Reading a nanobody interface on a protein-disulfide reductase

How does a binder grip a surface crowded with negative charge, yet dotted with nonpolar side chains? That is the problem posed by this site on a protein-disulfide reductase from Rhabditida, where acidic loop and helix residues lie beside methionine, leucine and proline. All structures and binding outcomes here are computer predictions of how well the interface fits, not measurements.

Target: MSELLAGVKLMDQDLEPVDPEVLKGKVVGLYFSAGWCPPCRQFTPKLKRFYEEIKKTHPEFEVIFVSRDKESQDLNEYFAEHMGSWLAIPFGEPKIQELLAQYEVKTIPSMRIIKPNGDVVVQDARTEIQEKGSDPEALWEEWLAFYE

Starting nanobody: QVQLQESGGGLVQAGGSLRLSCAASGRISEARGMGWFRQAPGKEREFVAAIRLIYEYTKYVDSVKGRFTISRDNSKNTVYLEMNSLKPEDTAVYYCGAAERMRPRYITEDQINYWGQGTQVTVSS

This is the structural model for those sequences.
């Protein structure tokens, strides 16, 4: 688990707390998104389909929703009602702003793929999933080349 | 054991307002959510509103959105339902419920572990 995510607070889709130790050894997609964002609402179903297919054969893949929603209700509603069975950082956590700043996120939807050691291996995973996500295993194999 | 006691029901004219309270006693600390259901004569009990107590989230049935507000008093284990712009079709027995697990996407009677006795709300035209 990268030091950037050490001690991060997480919740699952049922809004139950999750121990960040579940991230150990995982390849993490940081998904920057918000419920008020129409392009995000269009992309999220594509990410959900990609995630579901990849998890069947690559349980080491995980997604963390990093929200730009402005209120707790909006974050929780978008996450619980419209996203896949991945993880989110709860509203108000300082880690949300730290990740936005660290990765210089200017637009949403945006997604980065992070190796277990913390290195960014895919800067624009949103575009890659949008263009190549219809063949998820082939795209995953492209991403694997970045790990070694 | 958890006990729930509703109060605040009564008779009110259409367009009026009522505030329901639900006081919880016993070991409510492990509950994830509380909410309100209602049952009109001859109908099945239906969901009205719910509030999650951890990672707060509120949900309403469409017919009450903008008119009803669910809230809580953290210090008193009490949940409120503020009902404004009441209509005759809001007439029902209102039941408070508490859930040890509450899935925000699918709030149903089956999730409720503890029920109150109910309080009558009657809205005259």
């Amino acid at each position: 688990m990268s030091e950037l995510l050490a001690g991060v607070k997480l919740m699952d889709q049922d809004l139950e707390p999750v121990d960040p130790e579940v991230l150990k050894g995982k390849v993490v997609g940081l998904y920057f998104s918000a419920g008020w964002c129409p392009p995000c609402r269009q992309f999220t179903p594509k990410l959900k389909r990609f995630y579901e297919e990849i998890k069947k054969t690559h349980p080491e893949f995980e997604v963390i929703f990093v929200s730009r929603d402005k209120e707790s209700q909006d974050l929780n509603e978008y996450f619980a009602e419209h996203m896949g069975s991945w993880l989110a950082i709860p509203f108000g956590e300082p880690k949300i702003q730290e990740l936005l700043a660290q990765y210089e996120v200017k637009t949403i939807p945006s997604m980065r793929i992070i190796k277990p050691n913390g290195d960014v291996v895919v800067q624009d995973a949103r575009t890659e999933i949008q263009e190549k996500g219809s063949d998820p295993e082939a795209l995953w194999e492209e991403w694997l080349a970045f790990y070694e | 054991q958890v006990q729930l006691q509703e109060s605040g029901g009564g008779l009110v004219q259409a367009g009026g307002s009522l505030r329901l309270s639900c006081a919880a006693s016993g070991r409510i600390s492990e509950a994830r959510g509380m909410g309100w259901f209602r049952q009109a004569p001859g109908k099945e009990r239906e969901f009205v509103a719910a509030i999650r107590l951890i990672y707060e989230y509120t949900k309403y049935v469409d017919s009450v959105k903008g008119r009803f507000t669910i809230s809580r008093d953290n210090s008193k284990n009490t949940v409120y339902l503020e009902m404004n712009s009441l209509k005759p079709e809001d007439t029902a027995v209102y039941y408070c419920g508490a859930a040890e697990r509450m899935r925000p996407r699918y709030i149903t009677e089956d999730q409720i572990n503890y029920w109150g006795q109910g309080t009558q709300v009657t809205v005259s035209s």

Numbering is sequential along each chain, not by an antibody scheme. Every substitution is in the nanobody, and each variant is built on and compared with the incumbent, the best design so far.

1. What happens with Y57T, T58L and R105Y? In CDR2, Tyr57 lies against target Leu15, Gln73, Asn76 and Glu77 and hydrogen-bonds to Glu81, while Thr58 bonds to target Gln73. In CDR3, Arg105 bonds to the target backbone at Ala80 and Glu81. Prediction: the calculation strongly disfavors this variant. No reliable binding arrangement emerges, and no single substitution can be blamed.

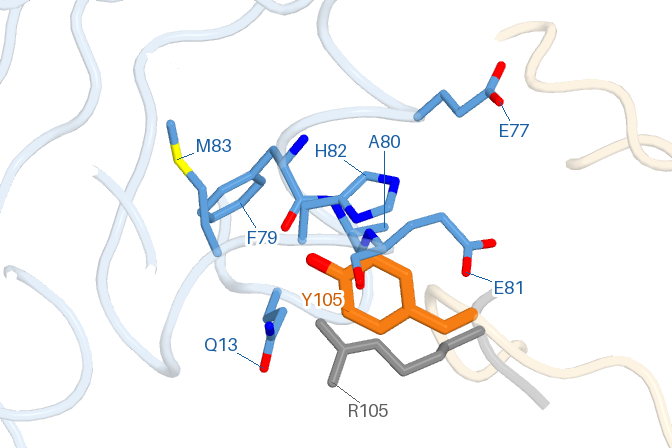
R105Y overlaid on the incumbent's pose near target Ala80 and Glu81, with the old side chain gray, the new orange and target residues blue. In every panel, a dashed line is a polar contact in that particular model; only those that persist from model to model count as bonds in the text.

2. How about R32N, Y55T and M102S? Arg32 in CDR1 forms a salt bridge with target Glu16, Tyr55 covers target Met11, Leu15, Pro17 and Pro90, and Met102 grazes target Asp14. Prediction: these are heavily disfavored, with no dependable placement. Losing a charge pair and a broad nonpolar contact together may explain it.

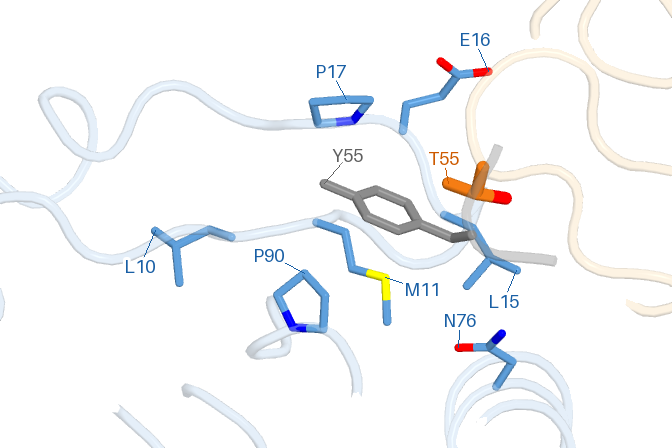
Y55T near target Met11, Leu15, Pro17 and Pro90.

3. What follows from R52S, R105K and E109A? Arg52 bonds to the backbone of target Leu15 and pairs with Glu16. Arg105 holds target Ala80 and Glu81 but sits near positive Lys48; Glu109 has no steady partner. Prediction: the calculation is about indifferent, and the incumbent stays. Ser52 and Lys105 lose the arginines' bonds, while new packing on target Ser72 and Glu81 may offset these and other losses.

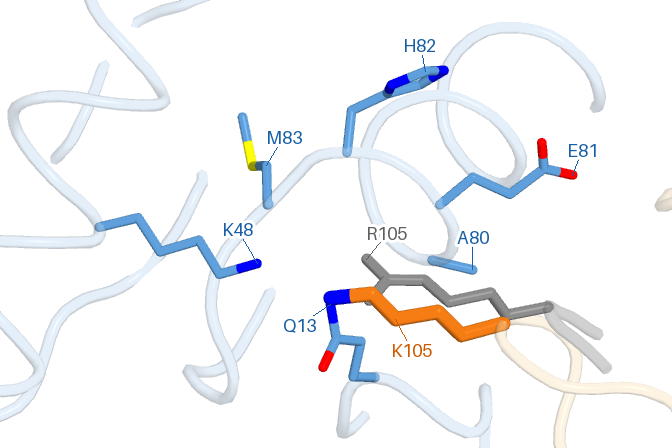
R105K near target Lys48, Ala80 and Glu81.

4. Where do Y57K, R103L and R105H lead? Tyr57 spans the target's loop and helix, Arg103 pairs with target Asp14, and Arg105 bonds to the target backbone. Prediction: the set is sharply disfavored. The model cannot settle on a complex, plausibly because several contacts go at once.

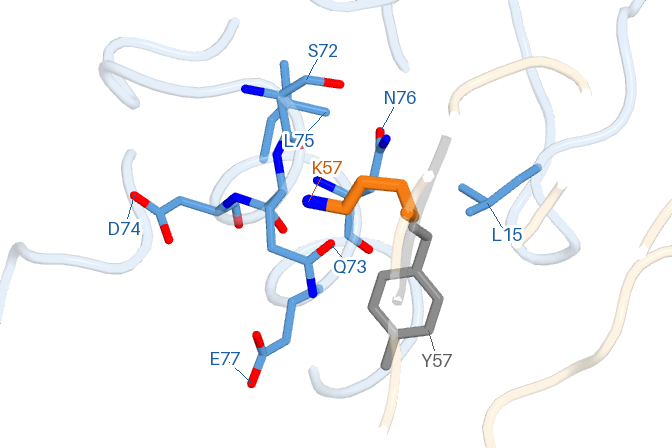
Y57K overlaid on the incumbent's pose beside target Leu15, Asn76 and Glu77.

5. What does T58V do alone? Thr58 hydrogen-bonds to target Gln73 through both backbone and side chain. Prediction: valine is favored by the calculation, and this variant becomes the incumbent. Only the backbone bond remains, so the hydroxyl seems dispensable. Valine's preference for extended backbones may help, though the contacts do not explain the gain.

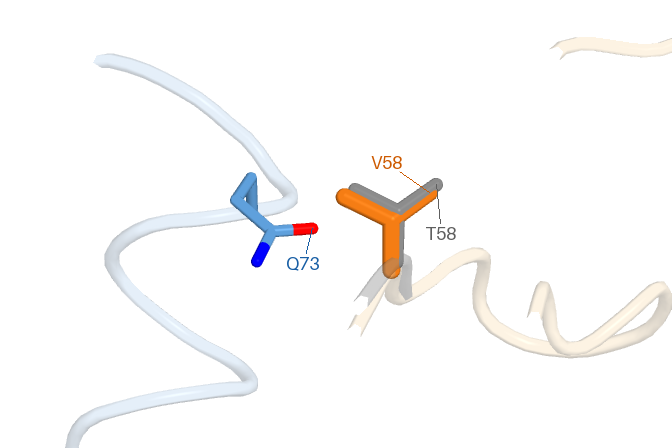
T58V beside target Gln73.

6. And E56Y next door? Glu56 makes only a backbone hydrogen bond to target Asn76. Prediction: the calculation favors tyrosine, which is carried forward. Tyr56 keeps that bond, adds a backbone bond to target Ser72 and rests against Gln73. Extra contact and one less negative charge near an acidic surface probably both help.

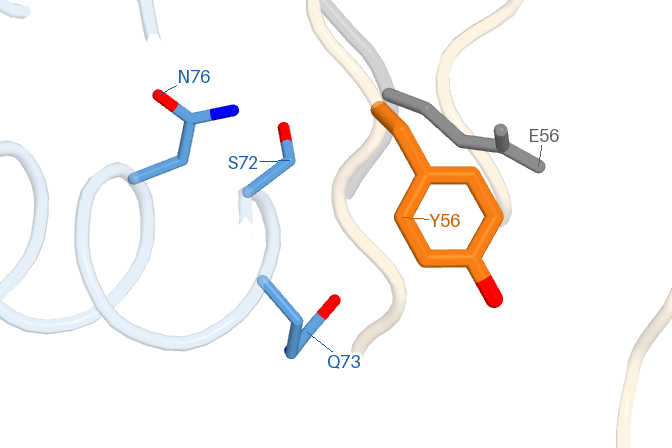
E56Y with target Ser72, Gln73 and Asn76.

7. What comes of I54P? Ile54 in CDR2 now leans on target Pro17. Prediction: proline is disfavored. It makes no lasting contact, and Arg32 stops packing against target Glu16. The short, rigid ring probably cannot reach as far and may distort the loop.

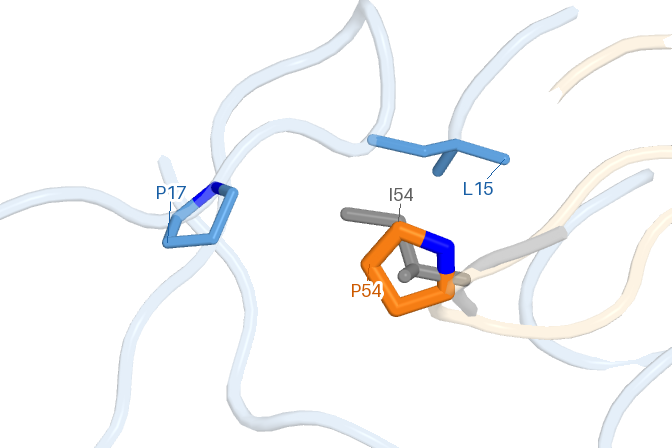
I54P near target Leu15 and Pro17.

8. How do R52S, I54L and E109P fare? Arg52 touches and bonds to target Leu15, Ile54 meets target Pro17, and Glu109 has no regular partner. Prediction: together they are favored, giving a new incumbent. Leu54 retains Pro17, Ser52 only brushes Leu15, and Pro109 stays clear. Tyr55 loses its links to target Pro17 and Asn76, and Lys59 its salt bridge to target Glu81, so the contacts leave this gain unexplained.

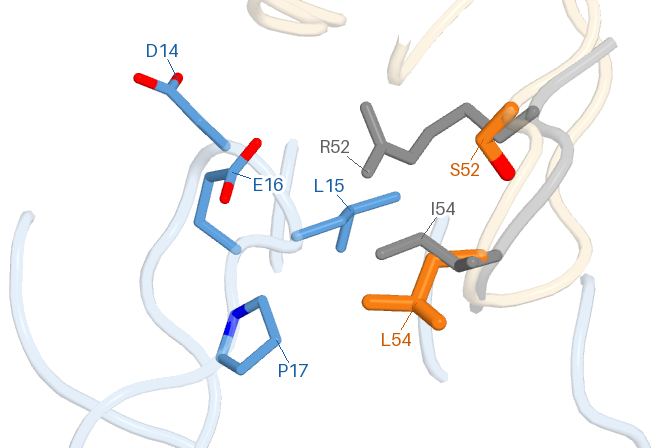
R52S and I54L by target Leu15, Glu16 and Pro17.

9. What about S52L, E100H and R105T? Ser52 and Glu100 lightly touch target Leu15 and Glu16 respectively, and Arg105 lies near target Lys48. Prediction: the calculation disfavors the trio. Yet Leu52 packs against Leu15, Thr105 sheds the like-charge contact, and Lys59 regains its salt bridge. Added contacts evidently do not guarantee a better prediction.

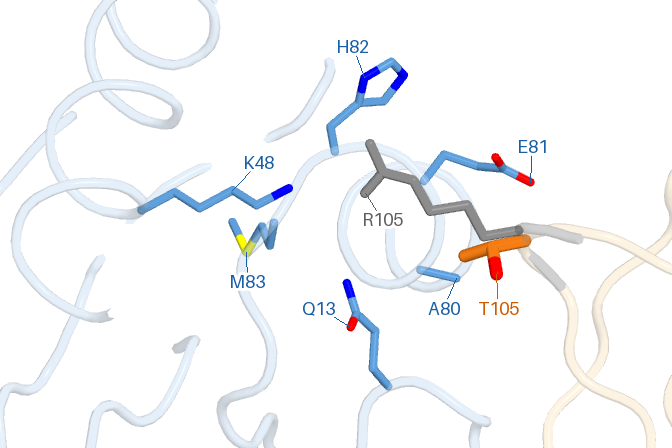
R105T near target Lys48, Ala80 and Glu81.

10. What is the effect of S29F, Y56P and M102L? Ser29 has no steady partner, Tyr56 engages target Ser72, Gln73 and Asn76, and Met102 skims target Asp14. Prediction: this combination is disfavored. Pro56 touches Ser72 and keeps the Asn76 bond, but loses the Ser72 bond and Gln73 packing. That is a plausible cause, since the other positions show no contact changes.

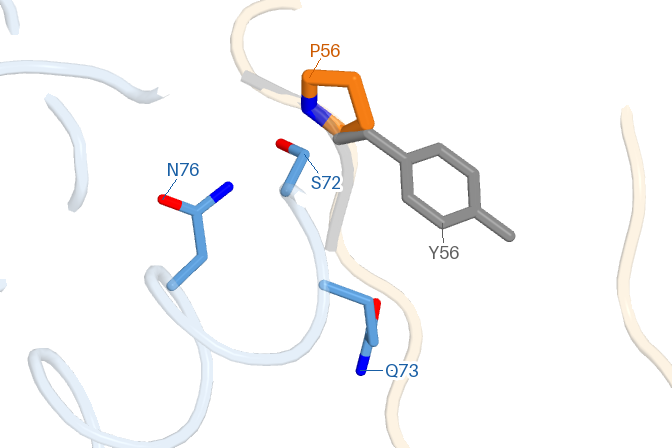
Y56P with target Ser72, Gln73 and Asn76.

11. How does Y55R compare? Tyr55 covers target Met11, Leu15 and Pro90. Prediction: arginine is disfavored by the calculation. It reaches all three and adds a bond to Leu15's backbone, while Tyr56 loses its bond to target Ser72. A flat ring probably suits this nonpolar patch better than a flexible, charged chain.

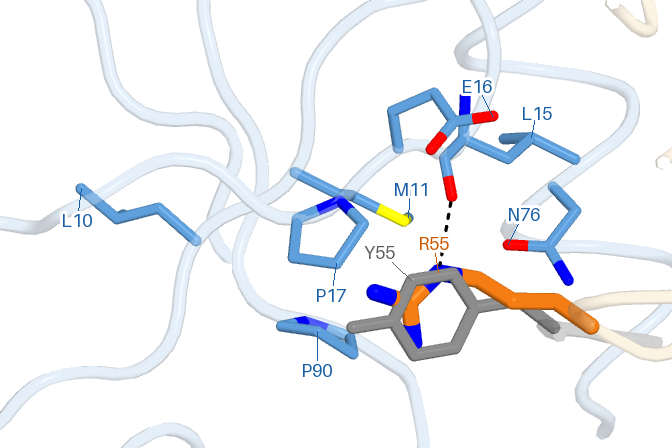
Y55R against target Met11, Leu15 and Pro90.

12. What results from Y57E, E100R and M102I? Tyr57 contacts target Leu15, Asn76, Glu77 and Glu81; Glu100 and Met102 just reach target Glu16 and Asp14. Prediction: the calculation strongly disfavors them and finds no trustworthy pose. Glu57 would face two target glutamates, a likely repulsion, though it is not tested alone.

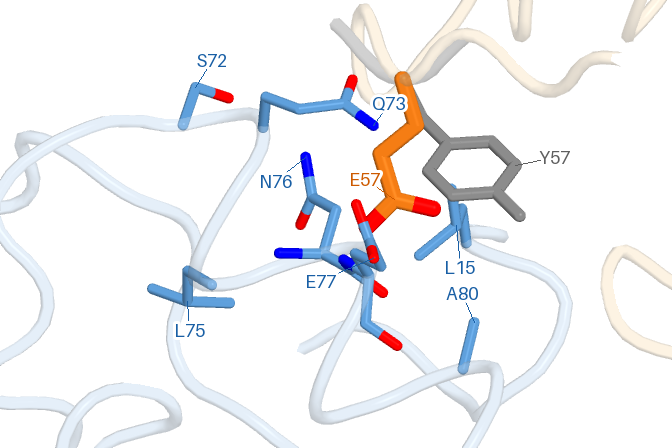
Y57E overlaid on the incumbent's pose near target Leu15, Asn76 and Glu77.

13. What does Y57K do by itself? Tyr57 packs across that same surface and hydrogen-bonds to target Glu81. Prediction: lysine is strongly disfavored, leaving no convincing complex. Here the substitution is isolated. Complementary charge apparently cannot replace the ring's broad packing and its hydroxyl's bond.

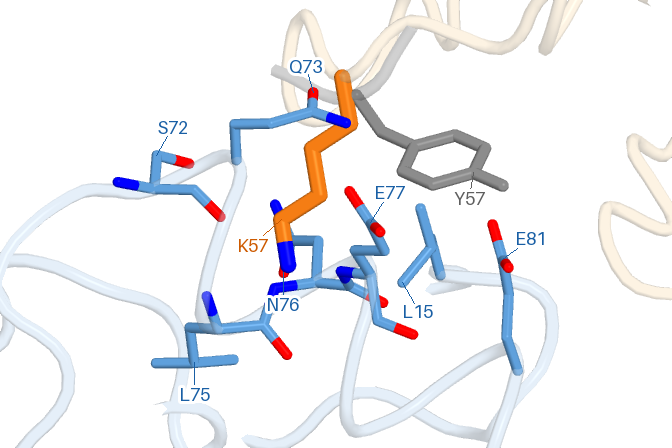
Y57K overlaid on the incumbent's pose near target Leu15, Glu77 and Glu81.

14. How do Y56F, Y57V and V58G perform? These consecutive residues line the target helix, bonding to Ser72, Gln73, Asn76 and Glu81. Prediction: they are greatly disfavored, and placement becomes uncertain. Valine lacks tyrosine's reach, and glycine may loosen the backbone, but their effects cannot be separated.

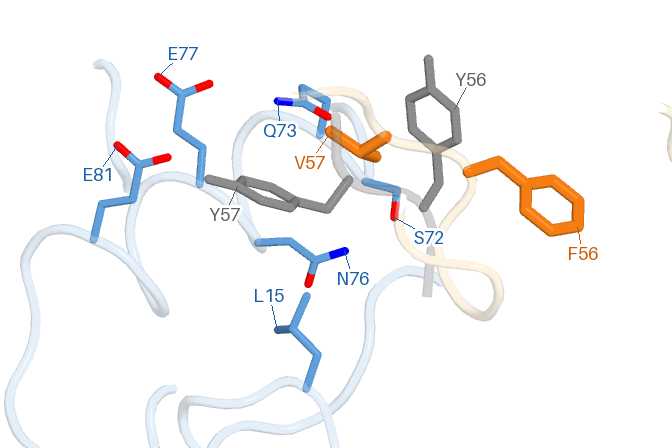
Y57V and Y56F overlaid on the incumbent's pose by target Gln73, Asn76 and Glu81.

15. What should we expect from I28T, Y106E and Q111N? Ile28 in CDR1, and Tyr106 and Gln111 in CDR3, make no consistent target contact. Prediction: the calculation favors this variant, which takes over as incumbent. The replacements make no steady contact either, so any benefit is presumably indirect, perhaps through loop shape.

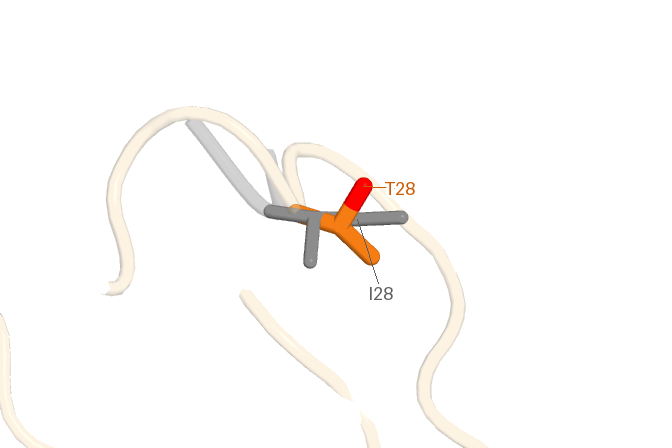
I28T, with no target residue close enough to draw.

16. Where do R32K, Y55H and Y57D take us? Arg32 pairs with target Glu16, Tyr55 covers the target's nonpolar patch, and Tyr57 reaches from target Leu15 to Glu81. Prediction: the variant is heavily disfavored, with no credible pose. Lysine preserves the charge, but both tyrosines give way to smaller, more polar residues, the likelier cause.

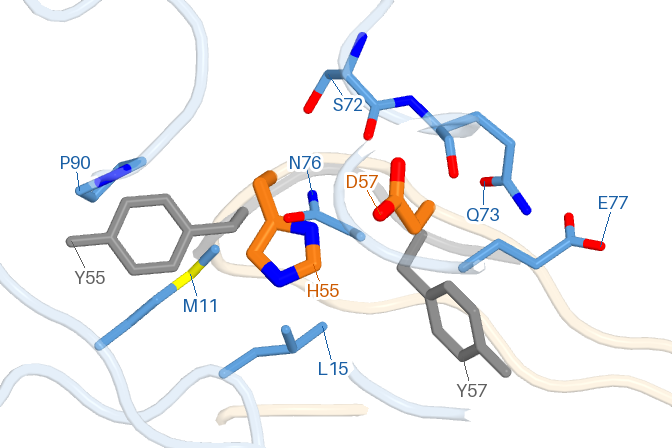
Y57D and Y55H overlaid on the incumbent's pose near target Met11, Leu15 and Glu77.

17. What happens with Y55I, Y56T and R105Q? Tyr55 covers target Met11, Leu15 and Pro90, and Tyr56 meets target Gln73 and Asn76. Arg105 now bonds to target Gln13 and Ala80. Prediction: the calculation disfavors these substitutions. Thr56 keeps its partners and Gln105 bonds to the target backbone at Ala80 and Met83, but Ile55 touches only Leu15 and Leu54 leaves target Pro17. Reduced nonpolar coverage may be responsible.

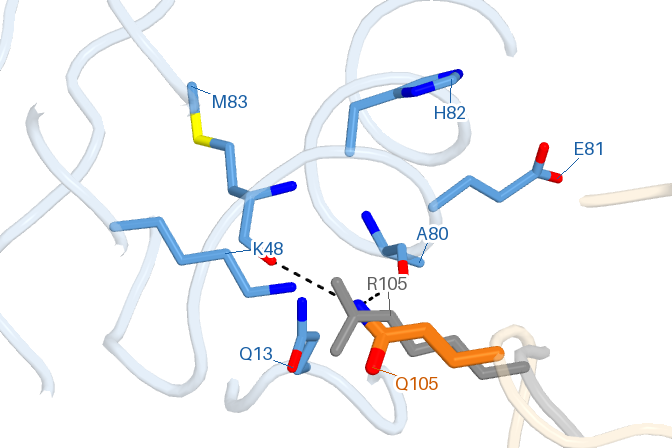
R105Q near target Gln13, Ala80 and Met83.

18. What do R32G, Y57D and R105N bring? Arg32 pairs with target Glu16, Tyr57 bonds to target Glu81, and Arg105 holds target Gln13 and Ala80. Prediction: this set is strongly disfavored, with no well-defined complex. Removing two positive charges and adding a negative one probably suits the acidic site poorly, besides sacrificing Tyr57's ring.

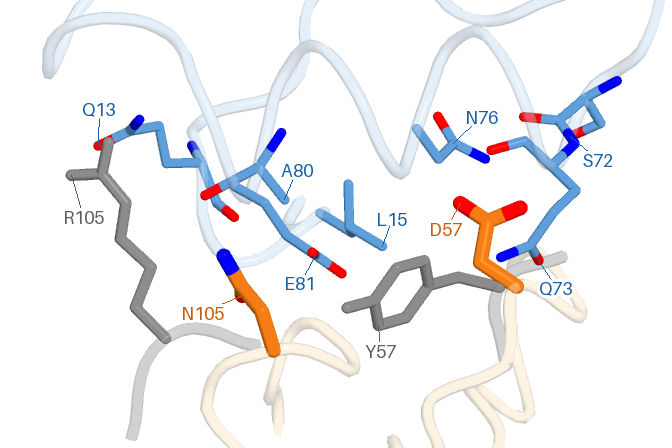
Y57D and R105N overlaid on the incumbent's pose near target Gln13, Leu15, Ala80 and Glu81.

The best design overall is variant 15, carrying I28T, R52S, I54L, E56Y, T58V, Y106E, E109P and Q111N. The calculation strongly favors it over the start and models its interface with confidence.

Final nanobody: QVQLQESGGGLVQAGGSLRLSCAASGRTSEARGMGWFRQAPGKEREFVAAISLLYYYVKYVDSVKGRFTISRDNSKNTVYLEMNSLKPEDTAVYYCGAAERMRPREITPDNINYWGQGTQVTVSS

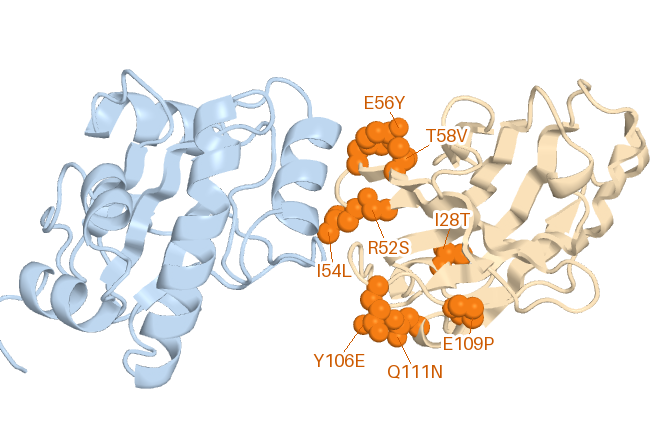
The final complex, with the target pale blue, the nanobody pale orange and side chains that differ from the start as orange spheres.

So what does this target want? The predictions favor a run of tyrosines in CDR2: Tyr55 over target Met11, Leu15 and Pro90, Tyr56 against target Gln73, and Tyr57 spanning target Leu15 to Glu81. Beside them, they favor an aliphatic residue at 54 reaching target Pro17 and valine at 58, whose backbone bonds to target Gln73.

Around this core, the preferred design pairs Arg32 with target Glu16 and Arg101 with target Asp12 and Asp14. Pro104 packs against target Asp14, Leu15 and Ala80, and Arg105 bonds to target Gln13 and Ala80. None of these four is substituted alone, so their individual worth is uncertain.

Above all, the predictions argue against replacing Tyr57, since every variant doing so is strongly disfavored. They also discourage proline at 54, and trading the ring at 55 or 57 for a positive charge simply because the target is acidic.